# Recognition of a Thorarchaeota Roadblock/LAMTOR2 domain by a minibinder

The target is a Roadblock/LAMTOR2 domain-containing protein from a Thorarchaeota archaeon.

Target sequence: MSVGIAREIMDVLESVSRPLRDNGSFLLTDERGLIIAERLVADVPTNAFAAMASLMAHTAKRVLSSLGGSGNTTVTVVSDDFEIHSRGFLVRNKMFQLSVVVHRPRGRFAYLRHRSLRRGNVERLLGKAADEIQWKLQAHIGEDSALENIAHTQH

Starting binder: SRPRRDERLRVPMRIRDDDGQLLFRATMTVHIDPDGRVRLERMTEATVFPRDGRRDERVVDLEVQ

Co-folded model of the target and the binder:
Amino acid sequence: MSVGIAREIMDVLESVSRPLRDNGSFLLTDERGLIIAERLVADVPTNAFAAMASLMAHTAKRVLSSLGGSGNTTVTVVSDDFEIHSRGFLVRNKMFQLSVVVHRPRGRFAYLRHRSLRRGNVERLLGKAADEIQWKLQAHIGEDSALENIAHTQH
Amino acid sequence: SRPRRDERLRVPMRIRDDDGQLLFRATMTVHIDPDGRVRLERMTEATVFPRDGRRDERVVDLEVQ
Repeated sequence: MSVGIAREIMDVLESVSRPLRDNGSFLLTDERGLIIAERLVADVPTNAFAAMASLMAHTAKRVLSSLGGSGNTTVTVVSDDFEIHSRGFLVRNKMFQLSVVVHRPRGRFAYLRHRSLRRGNVERLLGKAADEIQWKLQAHIGEDSALENIAHTQH
Repeated sequence: SRPRRDERLRVPMRIRDDDGQLLFRATMTVHIDPDGRVRLERMTEATVFPRDGRRDERVVDLEVQ
């Protein structure tokens, strides 16, 4: 069990969950869609969330490739009841995605009551968390096989 | 005994860069199996926001893996 890196990742997820007032469920997946870490604050169907995050990341990669672009991007999918934001990043040529699902506030003055759930704030916090996780994973590359151990033995 | 139906969702999708600039917008049609498997059926209303100053529209059909 890779306690050190797993704990560091969970610390990041906890730190960005606080500004969202625990209204965002976070999921970190690898390029195969395997769940590496999760912090769920609601009854979220984890398999469907992971599958959707993988689809969003794959779709974004294909679109950006056809446009000749590169770099980190954020994909947002919006439905009546929820928003999913996903940010992909590379570590040693393997693609990871950090995703968050938030239930959209309902009601006439919903955004006044739920300022922390405004899309710009959610996207900012997601990007910050993803960048920090990327740095932590890159730091553990120098420890040989750290990424392989995470993928094979994740609890 | 109970018939189950696949679900189909049409959801707006957007891709933004690190500066928050919109790069791509489309409507995704997503098919969800009763097992929870998710696949992209179709993208429509695709709009590319060009880095070189022109807007393109095109239909993008992606095969589901």

All structures and effects described here come from computational prediction, and none has been measured.

## The helical face and the paired strand

Introducing M28D and R58K into the starting binder, the first reference, sharply lowers its predicted affinity. Binder Met28 lies against target Leu55, while binder Arg58 has no stable partner. The variant cannot be placed reliably on the target, plausibly because a carboxylate is costly to bury beside leucine. Both mutations are dropped.

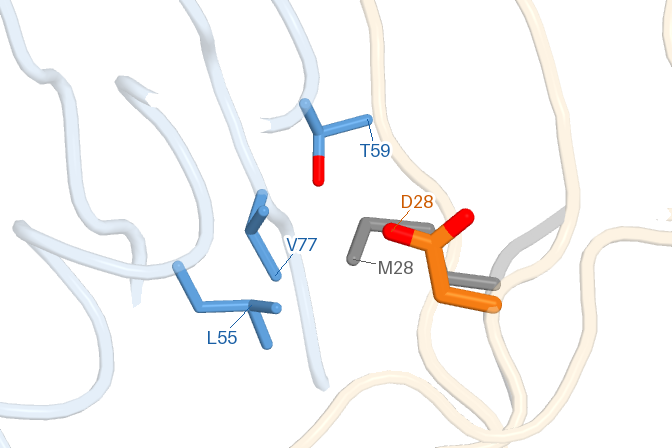
M28D near target Leu55, Thr59 and Val77, with the old side chain gray, the new one orange and target residues blue. The close-ups each come from a single predicted structure, whose polar contacts are dashed; the description keeps to bonds found in a majority of the models.

One would expect the next variant, with V11L, D17N, D56I and L62F, to bind more tightly, and it becomes the reference. In the binder's first strand, Leu11 covers target Val77 and Ser79 as valine did, perhaps filling the space better. The three loop positions make little or no contact, so the source of the gain is unclear.

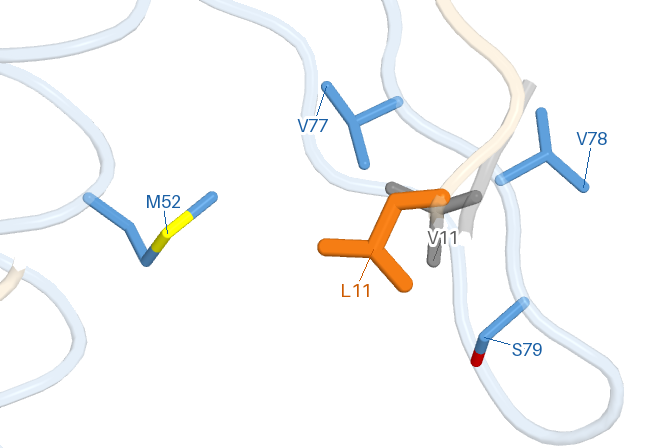
V11L beside target Met52, Val77, Val78 and Ser79.

According to the prediction, F24M with F62L makes the binder worse at holding the target, and neither is kept. Binder residue 24, in the second strand, meets target Val63 either way, though a flexible methionine may cover it less well than a ring. Binder residue 62 stays free of the target.

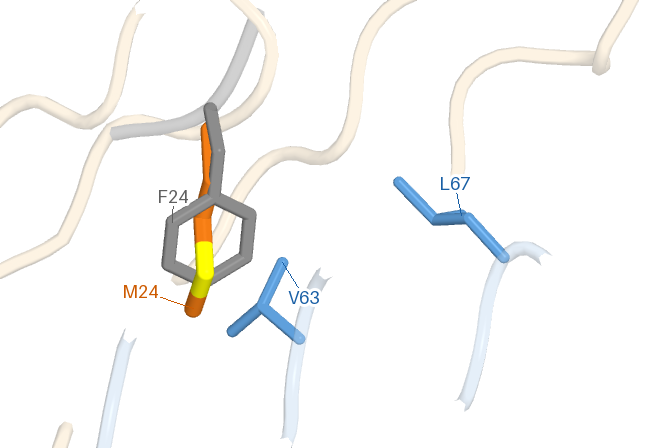
F24M beside target Val63 and Leu67.

Carrying P12A and D35E, the binder is improved in modelled binding and becomes the reference. Its Ala12 keeps the backbone hydrogen bond to target Val78, and removing proline may relax the paired strand. Binder Glu35 just reaches target Asn47. The binder's Leu9, Leu11 and Met13 pick up target Phe82, Met52 and Met56 respectively, although its Arg16 loses a salt bridge to target Glu123.

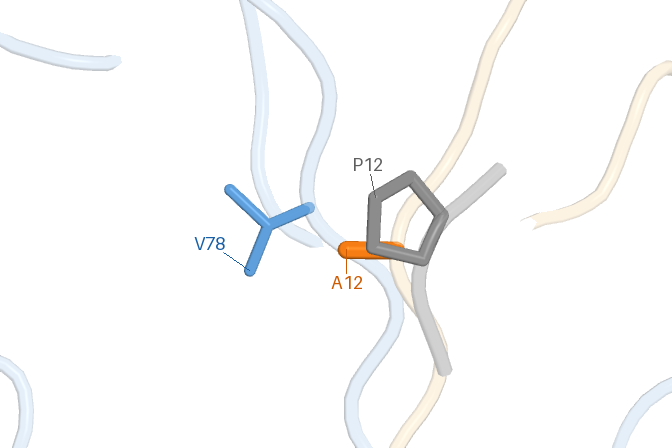
P12A opposite target Val78.

## The terminal loops

Introducing P3L and V59S raises the predicted affinity, and both are carried forward. Binder Pro3 has no lasting contact, whereas leucine settles against target Phe49 and Phe82, and binder Arg5 now rests on target Pro45. Binder residue 59 remains unengaged. Covering the aromatic patch is the likeliest source of the gain.

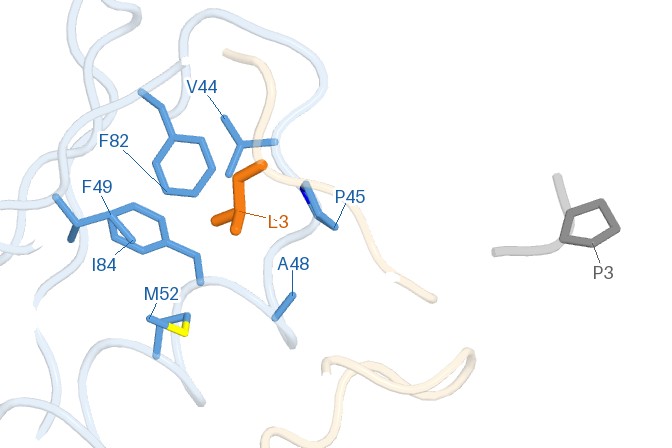
P3L near target Pro45, Phe49 and Phe82, with the old binder laid onto the new pose.

One would expect the variant with R14V, D33S and E63L to bind more tightly, making it the new reference. Binder Val14, a good strand former, preserves the backbone bond to target Thr76, and residue 33 stays out of contact. Unlike the glutamate before it, binder Leu63 lies along target His58, Thr59 and Arg62, with a backbone hydrogen bond to His58. Binder Phe62 and Arg58 also engage the helix, both reaching target Ser66. This docking of the tail may explain the improvement.

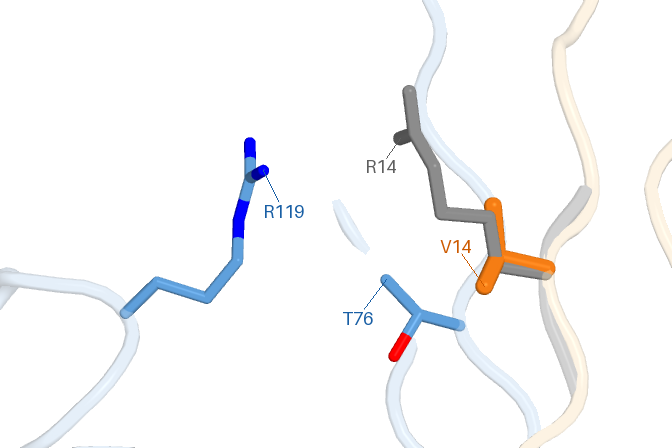
R14V near target Thr76 and Arg119.

## The first strand and its flanks

According to the prediction, L3V, I15L, D18E and Q65F together make the binder much worse at holding the target, and they are discarded. The shorter Val3 of the binder lets go of target Phe49 and Phe82, and its Glu18 trades a salt bridge with target Arg87 for hydrogen bonds to target Asn72. Binder Leu15 shifts from target Thr59 to Val63. Binder Phe65 gains target Thr59 and Arg62, apparently too little compensation.

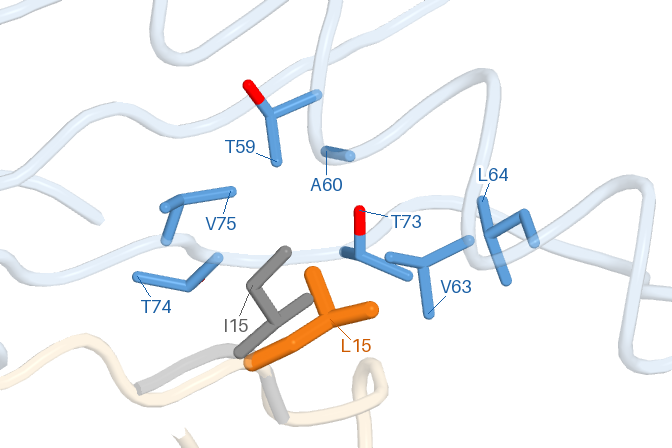
I15L among target Thr59, Ala60, Val63, Thr73 and Val75.

Carrying R10Q, R16N and M28K, the binder is severely impaired in modelled binding, so the reference stands. Its residue 10 loses a slight contact with target Val78 and Ser79, while Asn16 retains the backbone bond to target Thr74. Binder Lys28 hydrogen-bonds to target Thr59, which methionine only grazes, but may bring an unwelcome charge to a largely nonpolar face. The tail also loses contacts with target Ser66.

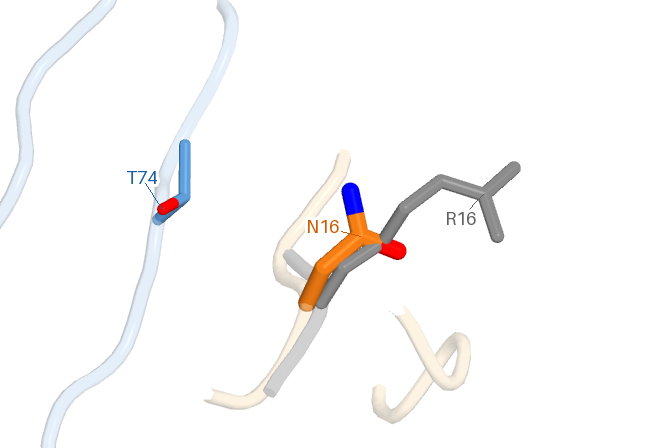
R16N opposite target Thr74.

Introducing D18Y, G36S and Q65H lowers the predicted affinity, and none is retained. Binder Tyr18 spreads over target Asn72, Thr73 and Arg87 and forms hydrogen bonds, but cannot supply the salt bridge. Binder Ser36 sits closer to target Asn47 and Ala48 than glycine does, while His65 loses a faint contact with target His58. The tail also sheds hydrogen bonds, so new contacts may be outweighed by lost ones.

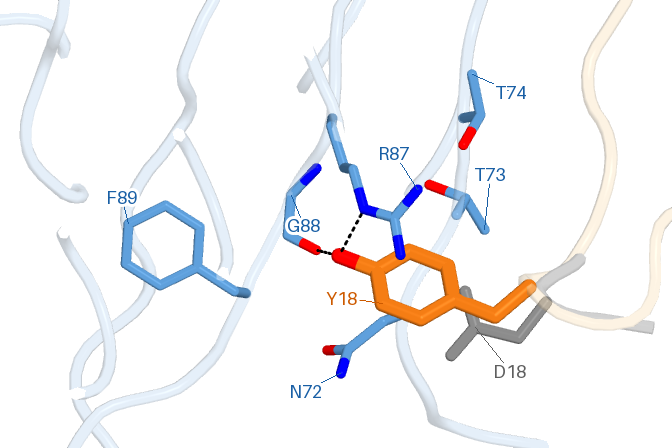
D18Y beside target Asn72, Thr73, Arg87 and Gly88.

One would expect the variant with A12E, M13V and V14T to bind about as tightly as the reference, which stays in place. Binder residues 12 and 14 keep their backbone bonds to target Val78 and Thr76, an interaction open to many side chains. Binder Val13 retains target Val77 but gives up Met56, Thr59 and Val75, so methionine's full reach seems dispensable in this combination.

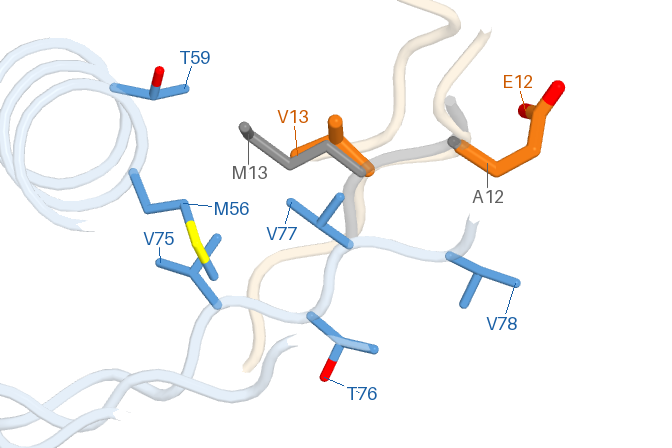
M13V and A12E near target Met56, Thr59, Val75, Val77 and Val78.

## The nonpolar core and its rim

According to the prediction, R2E with L23M makes the binder far worse at holding the target, and both are dropped. Binder Glu2 rests against target His103, which arginine only brushes, but may be repelled by nearby target Asp81. Binder Met23 moves from target Leu67 to Leu64, and the first strand loses contacts with target Met56 and Thr59. Either mutation could be responsible.

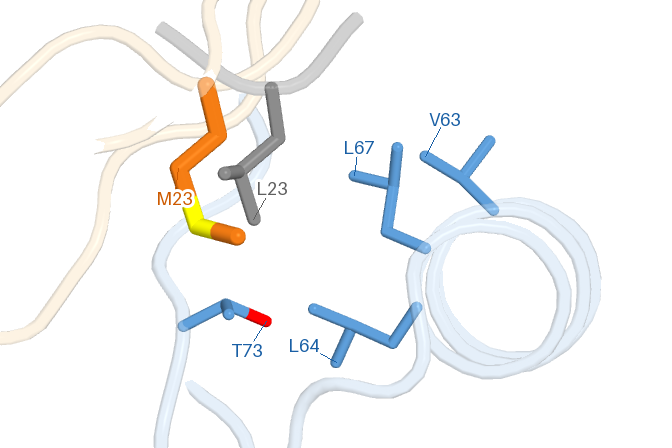
L23M among target Val63, Leu64, Leu67 and Thr73.

Carrying S1H, A12I, I15M and M28S, the binder is strongly impaired in predicted binding and is set aside. Its His1 gains only a glancing contact with target Asp81 and His103, and Ile12 keeps the backbone pairing. Binder Met15 reaches target Val63 and Leu64 but leaves Thr59, as does the small Ser28. Looser packing around that threonine may contribute.

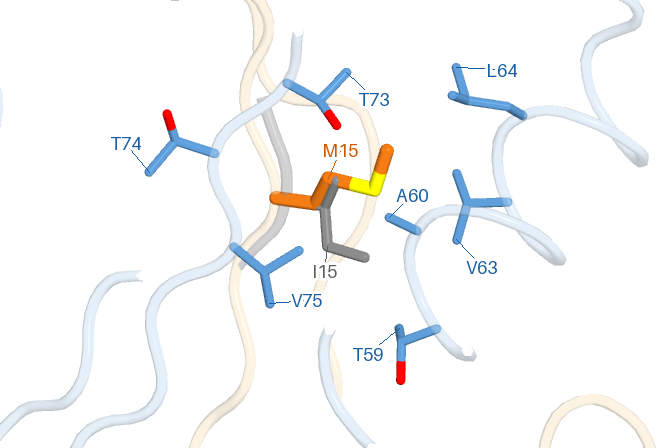
I15M among target Thr59, Ala60, Val63, Leu64, Thr73 and Val75.

Introducing I15V, V30L and E35Y greatly lowers the modelled affinity, leaving the reference unchanged. Binder Val15 keeps target Ala60, Thr73 and Val75 but falls short of Thr59. Binder Leu30 fits more closely against target Met52 and Leu55, while Tyr35 loses the backbone hydrogen bond that Glu35 now makes to target Asn47. Leucine, methionine and valine at position 15 all forfeit Thr59, suggesting that isoleucine's shape matters, though none is tested alone.

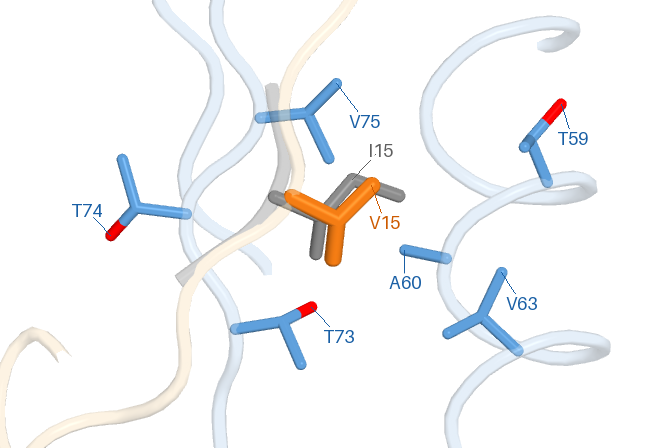
I15V among target Thr59, Ala60, Thr73 and Val75.

One would expect the variant with S1A, R2Q and D18E to bind more weakly, and it is not kept. Binder Ala1 and Gln2 merely skim the region around target His103. Binder Glu18 again turns from target Arg87 to Asn72, so preserving the charge does not preserve the salt bridge. The tail also loses hydrogen bonds to target His58 and Ser66.

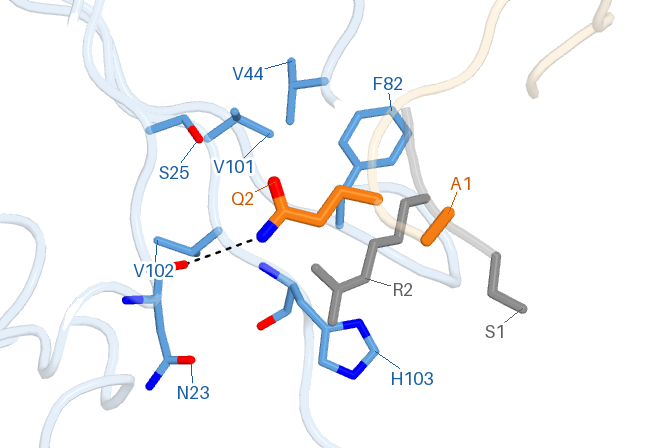
R2Q and S1A near target Val44, Phe82 and His103.

According to the prediction, I32L and V48L make the binder worse at holding the target, so the reference remains. Binder Leu32 firms up a marginal contact with target Ala48 and adds Met52, while binder Leu48 adds target Val63 to Leu67. Binder Arg58 loses its bond to target Ser66, but the contacts otherwise offer little explanation.

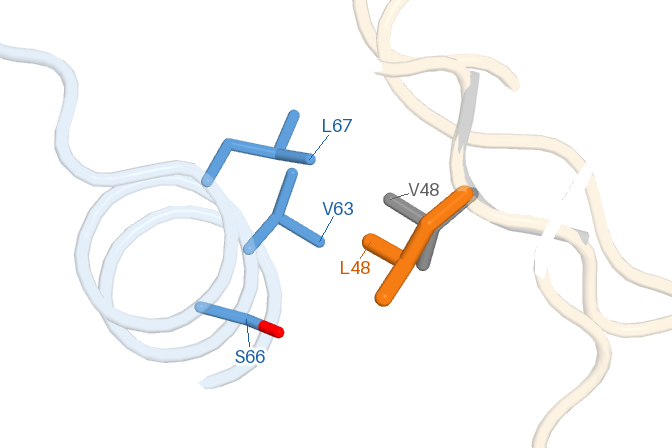
V48L beside target Val63, Ser66 and Leu67.

Carrying V30A, V48I, R58Q and F62E, the binder is heavily impaired in predicted binding, and the mutations are discarded. Its Ala30 withdraws from target Met52 and Leu55, while Ile48 still meets target Leu67. Binder Gln58 loses the hydrogen bond to target Ser66, and Glu62 abandons the ring's seat on target Arg62, Val63 and Ser66. Release of the tail is a probable cause.

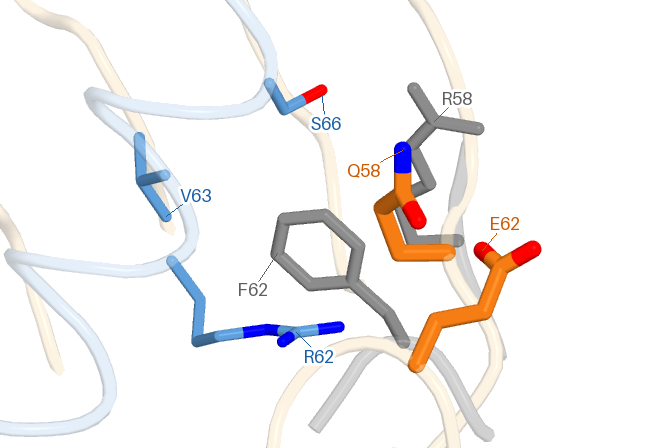
F62E and R58Q near target Arg62, Val63 and Ser66.

Introducing S1E, M13Q and V38F sharply lowers the predicted affinity and leaves the binding mode uncertain, so none is kept. In the reference, binder Ser1 is free, Met13 sits between the target's helix and strand, and Val38 lies against target Ala51 and Met52. Glutamine may be too polar for a site that tolerates valine, and phenylalanine may crowd the helix.

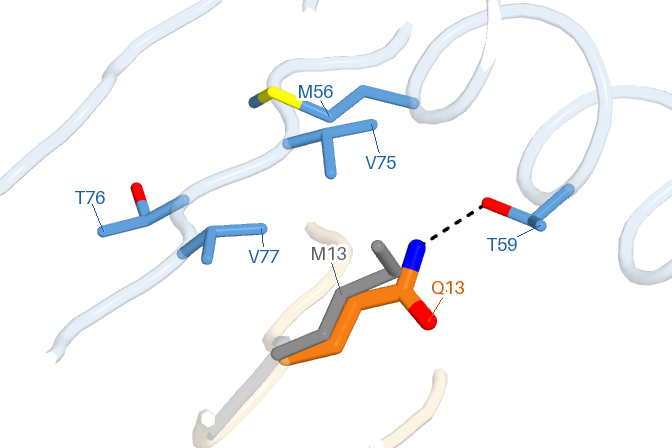
M13Q near target Met56, Thr59, Val75 and Val77.

## The assembled interface

The best design is the reference from round six, predicted with a confident interface to bind far better than the starting binder. It carries P3L, V11L, P12A, R14V, D17N, D33S, D35E, D56I, V59S, L62F and E63L.

Final binder: SRLRRDERLRLAMVIRNDDGQLLFRATMTVHISPEGRVRLERMTEATVFPRDGRRIERSVDFLVQ

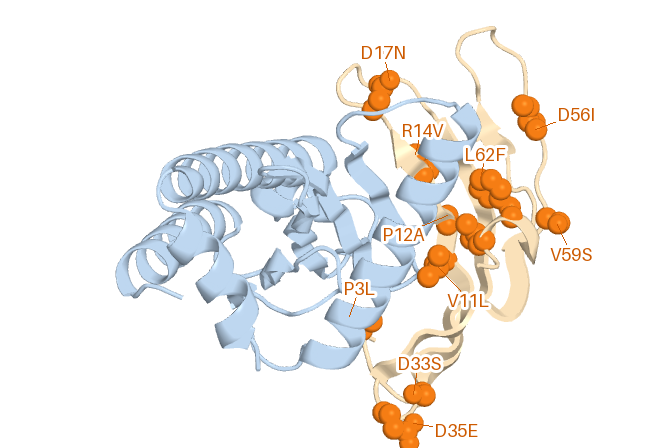
The final complex, with the target pale blue, the binder pale orange and side chains that differ from the start as orange spheres.

The predictions favor a binder strand whose residues 12, 14 and 16 pair through the backbone with target Val78, Thr76 and Thr74, with some freedom of side chain at 12 and 14. The intervening positions call for nonpolar residues: leucine at 11, methionine or possibly valine at 13, and isoleucine at 15. Binder Leu23, Phe24, Val38 and Val48 cover the target's helical face.

At the edges, the favored binder has Leu3 on target Phe49 and Phe82, Asp18 paired with target Arg87, and a tail holding the helix from His58 to Ser66 through binder Arg58, Phe62 and Leu63. Since mutations always come in groups, these individual preferences are inferences. The predictions argue against charged or polar residues at binder positions 13 and 28, a shorter side chain at 3, an acid at 62, and added bulk that gains contacts while displacing the salt bridge or the tail.